Designing an antibody Fv against a bacterial DUF4406 domain-containing protein

Target sequence: MYIMIAGPYTSGSKNREKWKQNHKKMNKVAYEVHLKGHIPVIGVNVALPIIETVGFDKFEELMMPISLAMAHKCDAVLRIGGASIGADQEVEIFKGKGLPVYYNIDQISLEKV

Starting Fv, with VH and VL each numbered sequentially: VH: QVQLVQSGAEVKKPGSSVKVSCKASGGIFKDDTFSWVRQAPGQGLEWMGWIFVLLRRTNYAQKFQGRVIITADESSNTAYMELNSLKSEDTAVYYCAKDPDVDDDDVDDDDQDYLDIWGQGTMVTVSS VL: DIVLTQTPLSLPVSLGDQASISCRSSQSFLYGGREILIHWYLQKPGQSPKLLIYKTSNRASGVPDRFSGSGSGTDFTLKISRVEAEDLGVYFCSQGFGWTPTTFGAGTKLELK

In silico complex, binder last:
Amino acid sequence: MYIMIAGPYTSGSKNREKWKQNHKKMNKVAYEVHLKGHIPVIGVNVALPIIETVGFDKFEELMMPISLAMAHKCDAVLRIGGASIGADQEVEIFKGKGLPVYYNIDQISLEKV
Amino acid sequence: QVQLVQSGAEVKKPGSSVKVSCKASGGIFKDDTFSWVRQAPGQGLEWMGWIFVLLRRTNYAQKFQGRVIITADESSNTAYMELNSLKSEDTAVYYCAKDPDVDDDDVDDDDQDYLDIWGQGTMVTVSS
Amino acid sequence: DIVLTQTPLSLPVSLGDQASISCRSSQSFLYGGREILIHWYLQKPGQSPKLLIYKTSNRASGVPDRFSGSGSGTDFTLKISRVEAEDLGVYFCSQGFGWTPTTFGAGTKLELK
């Protein structure tokens, strides 16, 4: 499956070190999803390199719109971490489609080779 | 040291708009947050909104939603506050102020918005 | 929004008196469980406000040690151990965190009897 990892990134913080910590947590979880034989998808990993190239004044234009578009192409979502409006918006897409919503990595079955 | 220098006093008619500038010098502008705070004669401080320059993200006090526009220009290191549909009650001194830089190793909490540097204020008089 | 209530609104003193100003917040913590911290400003007549105390108890640069801040939860206090003429003016408490709105108390005028 293509499994979106939905979690906090900015956390309503102006501290960019918190952004990096949140991003690292998402990527660690993505590796666990990979070990289970699924394809992890993180909207931040698609949007952020573009933002870093064209400027952070484009953050609002790129981050959520790209992440939500990616969510529409995924088979399931794994919700991680604390409060996040953006992560909850991503989860709502999957709920609206009747697709699987996971809250723990252990809920995700190993993909048969 | 960072200094904030604001544009000069203005006299406006009701229904018009005002745009106050706040030029920052001596610091790095793009990682800064600027707040706009006003004070009517004999009154307290009233927060209008802030801009986080890096993202161009703004937050406006509910009272000013739809009337205030806060912007920033990195090329001139200048923040702006525009207030539309002016009324006599908008007669006040308008301050810009800046949060401290967030470059510390304090991972637990250095997201506190306190205003360590203030501009000199801009008097805006709205008279019919 | 977080409401800050200052008391008293007017504080008449004689020079050399101890002064105490209260700031009460409408809630004790932010989303995510972080405690509220209070900042204090002094505005002298005809001047811009000046930061006195940040994060509840830290004196800003150049602020005399006769100023002290304390408190936790919903109750915060600014104390002046011996009032001098240069301390006269209006004191404001404030709070602000991350991407949330900033709020100010109504102010406390410190004035001669």

Every structure and binding outcome here comes from computation, not from measurement.

Round 1. Glutamine in place of VH Leu54 and threonine in place of VL Trp99 gave a much poorer predicted binder than the starting design. The leucine had packed against target Arg16, Trp19 and Phe56, and the tryptophan against target Thr10 and Gly12 to Lys14. The variant could not be placed reliably, and either edit might have been responsible.

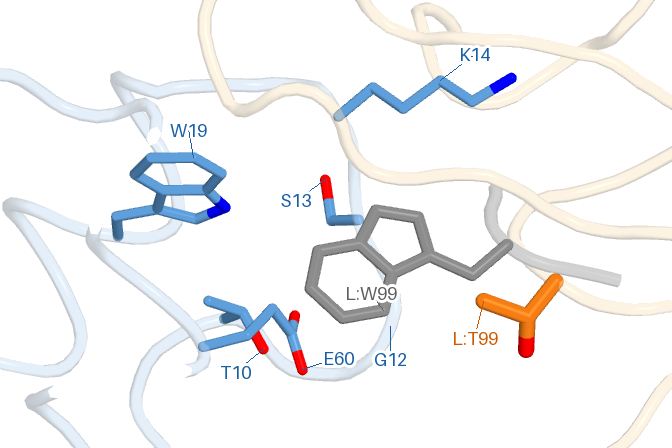
Threonine (orange) in place of VL Trp99 (gray), overlaid on the earlier pose near target Thr10 and Gly12 to Lys14 (blue). The close-ups each come from a single predicted structure, whose polar contacts are dashed; the text follows the consensus of the predictions, so the two can differ.

Round 2. Tyrosine in place of VL Trp99, alone, greatly reduced predicted binding. No dependable binding position emerged. Besides packing, the tryptophan had hydrogen-bonded to the backbone of target Gly12 and Ser13, and the smaller ring perhaps could not sustain that arrangement in this design.

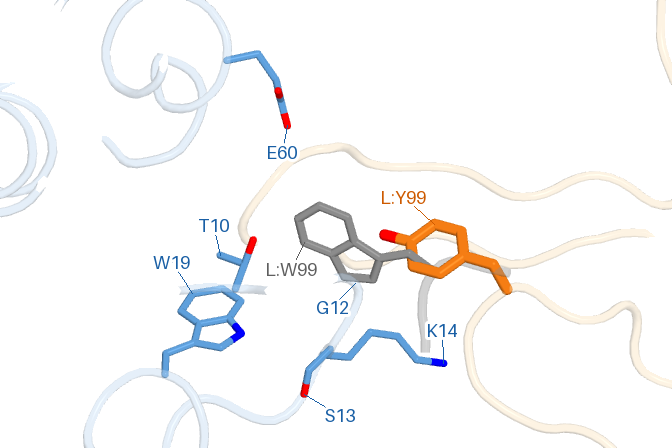
Tyrosine in place of VL Trp99, near target Thr10, Gly12, Ser13 and Lys14.

Round 3. Tyrosine in place of VH Phe52, asparagine in place of VH Arg56 and leucine in place of VL Trp99 were together predicted to impair binding severely. VH Phe52 had rested against target Lys14 and Trp19, and VH Arg56 against target Asp57. The new complex was too uncertain to show which edit mattered.

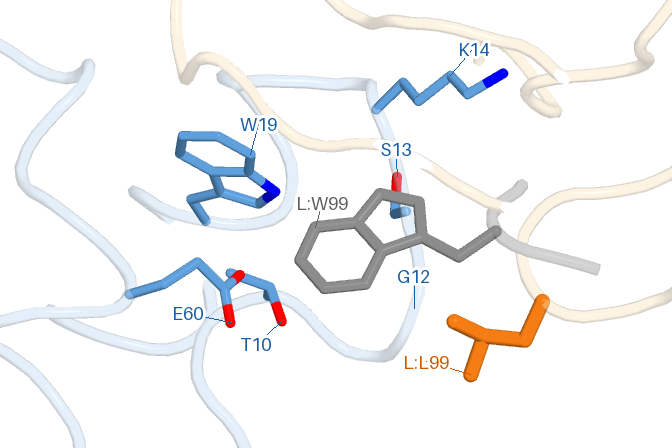
Leucine in place of VL Trp99, overlaid on the earlier pose near target Thr10 and Gly12 to Lys14.

Round 4. With phenylalanine in place of VL Gly98, the Fv was expected to be a far weaker binder. The glycine backbone had hydrogen-bonded to target Lys14, and the variant found no convincing position. A side chain may have crowded this spot or restricted the loop's shape.

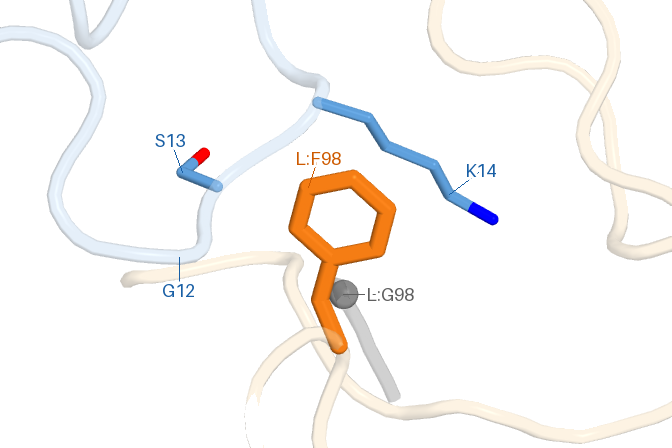
Phenylalanine in place of VL Gly98, near target Gly12, Ser13 and Lys14.

Round 5. Isoleucine in place of VH Leu55 improved predicted binding, and this became the best design so far. Leucine had packed against target Trp19, Phe56 and Phe59, whereas isoleucine met only Phe59. Both are hydrophobic, as suits an aromatic patch, but the contacts did not explain the gain.

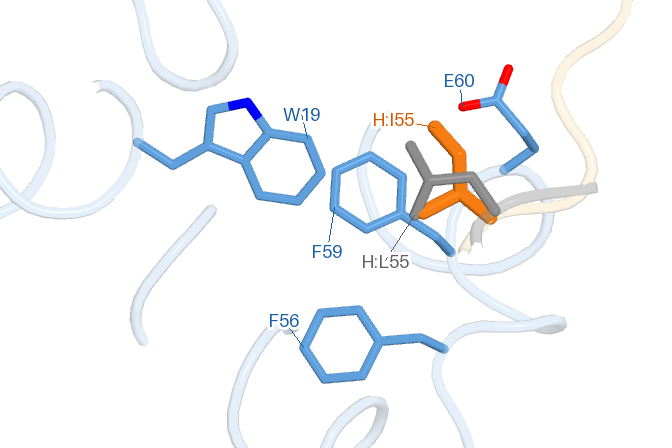
Isoleucine in place of VH Leu55, near target Trp19, Phe56 and Phe59.

Round 6. Tyrosine in place of VL Trp99, now alongside VH Ile55, made a much poorer predicted binder than the best design so far. Again no trustworthy complex was obtained, so the isoleucine apparently did not compensate for losing the tryptophan's hold on the target loop.

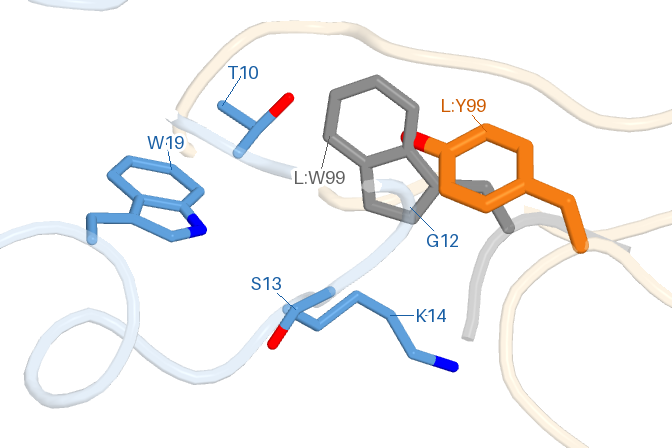
Tyrosine in place of VL Trp99, near target Thr10, Gly12, Ser13 and Lys14.

Round 7. Serine in place of VL Gly98 was predicted to impair binding. It traded glycine's hydrogen bond to target Lys14 for one to the target Gly12 backbone. VL Trp99 lost its bonds to the target backbone at Gly12 and Ser13, and VH Asp111 its bond at Lys14. Even a small side chain seemed to disturb this network.

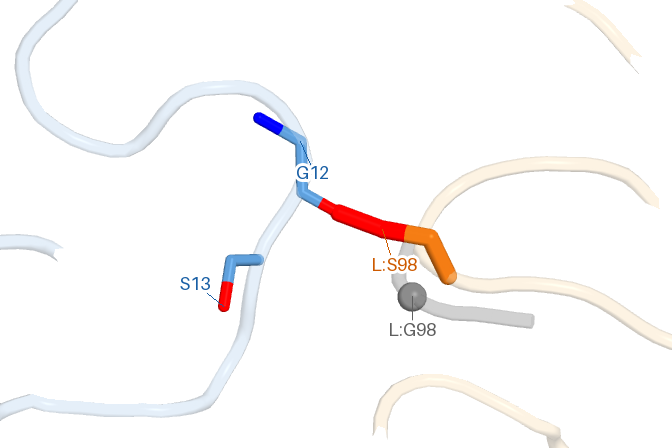
Serine in place of VL Gly98, near target Gly12 and Ser13.

Round 8. Serine in place of VH Asp32, isoleucine in place of VH Thr33 and arginine in place of VL Gly96 gave a better predicted binder, and all three were kept. Only the isoleucine made steady contact, packing on target Lys14 as threonine had. That lysine gained VH Pro100 and Val102 as partners and lost VH Trp50, VH Asp111 and VL Gly98. The rearrangement may have helped, but no single edit could be credited.

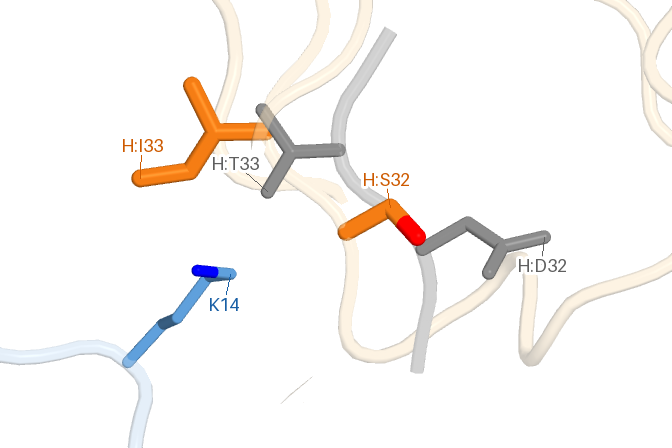
Isoleucine in place of VH Thr33 and serine in place of VH Asp32, with target Lys14.

Round 9. Tyrosine in place of VH Asp104 was predicted to improve binding and was carried forward. Aspartate had only grazed target Asn15 and Glu17. Tyrosine packed against Glu17 and hydrogen-bonded to Asn15 through its own backbone. Exchanging a negative charge beside a glutamate for a neutral packing surface plausibly helped.

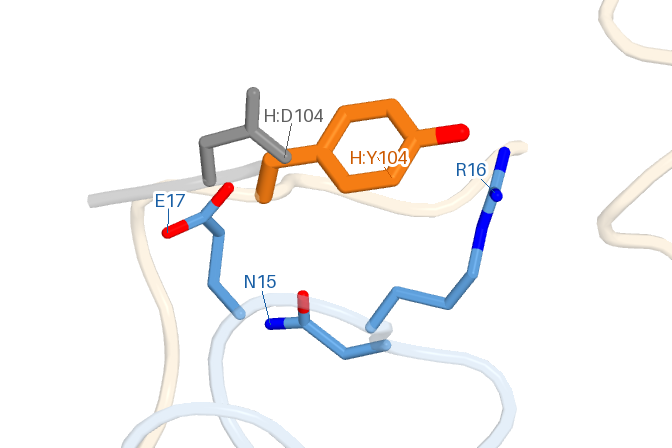
Tyrosine in place of VH Asp104, near target Asn15, Arg16 and Glu17.

Round 10. Glutamate in place of VH Asp111, leucine in place of VL Gly32 and tyrosine in place of VL Gly98 reduced predicted binding. The leucine reached target Ala83, and the tyrosine met target Gly12, Ser13 and Lys18. However, glutamate kept none of aspartate's contacts with those last three residues, and VH Tyr104 and VL Tyr31 each lost a hydrogen bond. These losses may have outweighed the gains.

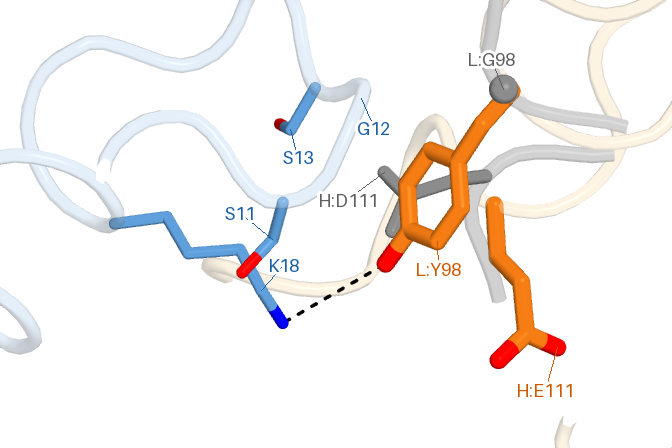
Glutamate in place of VH Asp111 and tyrosine in place of VL Gly98, near target Ser11 to Ser13 and Lys18.

Round 11. Tyrosine in place of VH Phe52, serine in place of VH Tyr104 and glutamate in place of VH Asp111 produced a poorer predicted binder. VH Tyr52 preserved the packing on target Lys14 and Trp19, but serine gave up that on target Glu17. Glutamate kept the salt bridge to target Lys18 without the hydrogen bond to target Ser13. Either loss could have contributed.

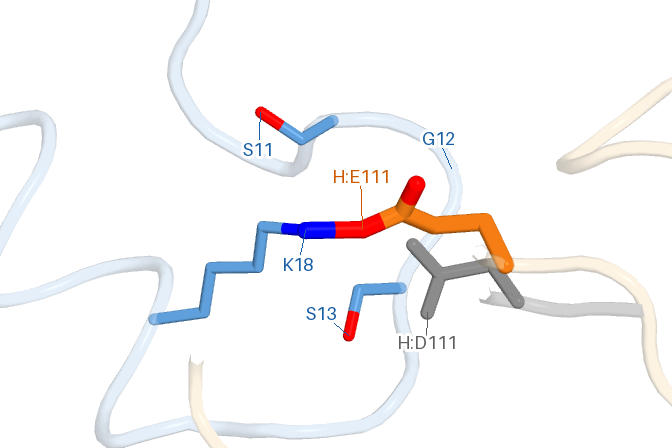
Glutamate in place of VH Asp111, near target Ser11 to Ser13 and Lys18.

Round 12. With isoleucine in place of VH Asp31, valine in place of VL Tyr31 and phenylalanine in place of VL Gly32, a weaker binder was expected. Isoleucine could not replace the salt bridge to target Arg16. Valine lost tyrosine's packing on target Ala83 and Ile85 and its hydrogen bond to target Asp88. Phenylalanine merely brushed Ala83, apparently offering little in return.

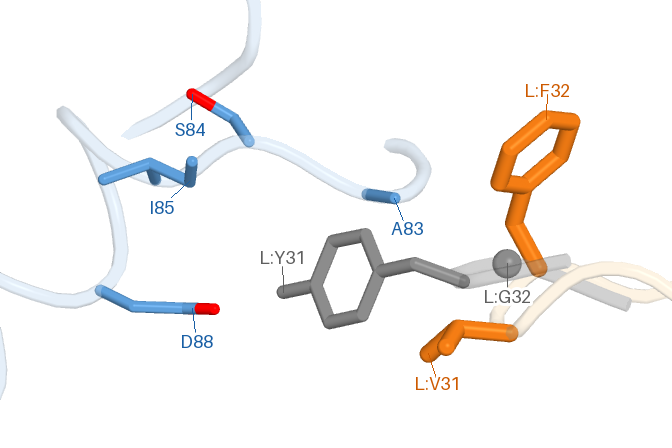
Valine in place of VL Tyr31 and phenylalanine in place of VL Gly32, near target Ala83 to Ile85 and Asp88.

Round 13. Asparagine in place of VH Asp111 and tyrosine in place of VL Trp99 improved predicted binding, and both were retained. Asparagine gave up the salt bridge to target Lys18 and the hydrogen bond to target Ser13, but bonded to the target Ser11 backbone. Tyrosine packed on target Thr10, Gly12 and Ser13, exchanging tryptophan's hydrogen bond to Thr10 for one to the Ser13 backbone. Given rounds 2 and 6, its fit probably depended on the asparagine, the edits from rounds 8 and 9, or both.

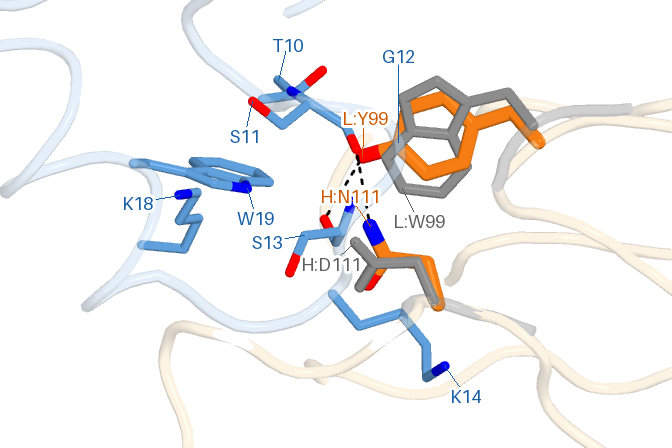
Tyrosine in place of VL Trp99 and asparagine in place of VH Asp111, near target Thr10 to Lys14.

Round 14. Tyrosine in place of VH Asp31, phenylalanine in place of VH Tyr104 and leucine in place of VL Gly98 sharply reduced predicted binding. VH Tyr31 packed on target Arg16 but could form no salt bridge. Phenylalanine kept the backbone bond to target Asn15 yet lost the packing on target Glu17, while leucine hardly reached target Gly12. Their separate effects were unresolved.

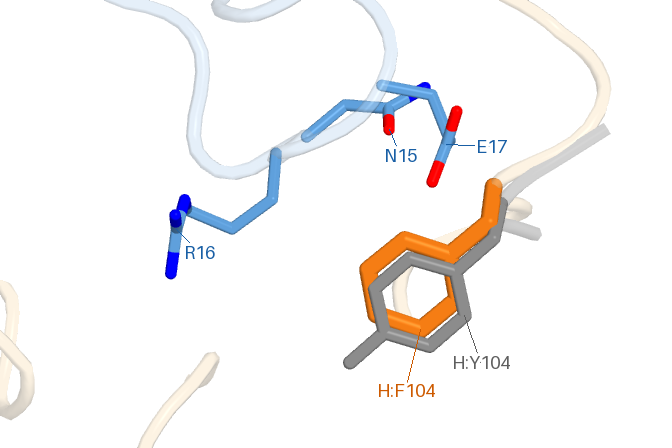
Phenylalanine in place of VH Tyr104, near target Asn15, Arg16 and Glu17.

The best design overall came from round 13 and was a far better predicted binder than the start. It carried VH Ser32, Ile33, Ile55, Tyr104 and Asn111, with VL Arg96 and Tyr99.

Final Fv: VH: QVQLVQSGAEVKKPGSSVKVSCKASGGIFKDSIFSWVRQAPGQGLEWMGWIFVLIRRTNYAQKFQGRVIITADESSNTAYMELNSLKSEDTAVYYCAKDPDVDYDDVDDDNQDYLDIWGQGTMVTVSS VL: DIVLTQTPLSLPVSLGDQASISCRSSQSFLYGGREILIHWYLQKPGQSPKLLIYKTSNRASGVPDRFSGSGSGTDFTLKISRVEAEDLGVYFCSQRFGYTPTTFGAGTKLELK

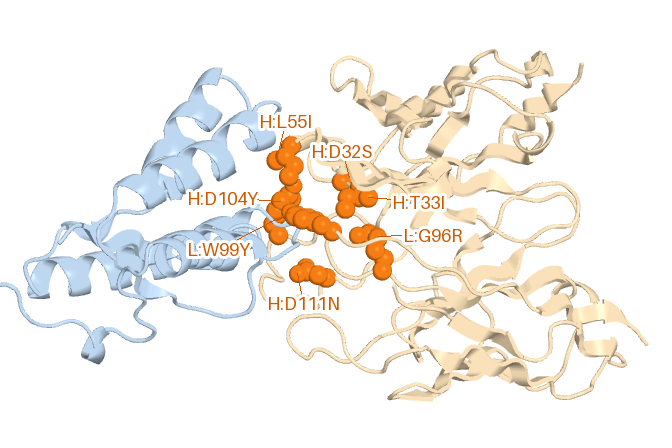
The final complex, with the target pale blue, the Fv pale orange and side chains that differ from the start as orange spheres.

The predictions favored enclosing target Lys14 with hydrophobic side chains (VH Ile33, Phe52 and Val102) and acidic ones (VH Asp99 and Asp113), while tolerating VL Arg96 nearby. The target's loop from Thr10 to Ser13 suited an aromatic ring at VL position 99 and a short polar residue at VH position 111, with tyrosine and asparagine favored as a pair. Hydrophobic VH Leu54 and Ile55 covered target Trp19, Phe56 and Phe59. VH Asp31 and Arg57 supplied opposite charges for target Arg16 and Glu60, VH Tyr104 met target Asn15 and Glu17, and VL Tyr31 reached target Ala83, Ile85 and Asp88.

The predictions most clearly disfavored any side chain tried at VL Gly98. They also disfavored glutamate at VH position 111 and replacing VH Asp31, VH Tyr104 or VL Tyr31, although those edits were tested only in combinations.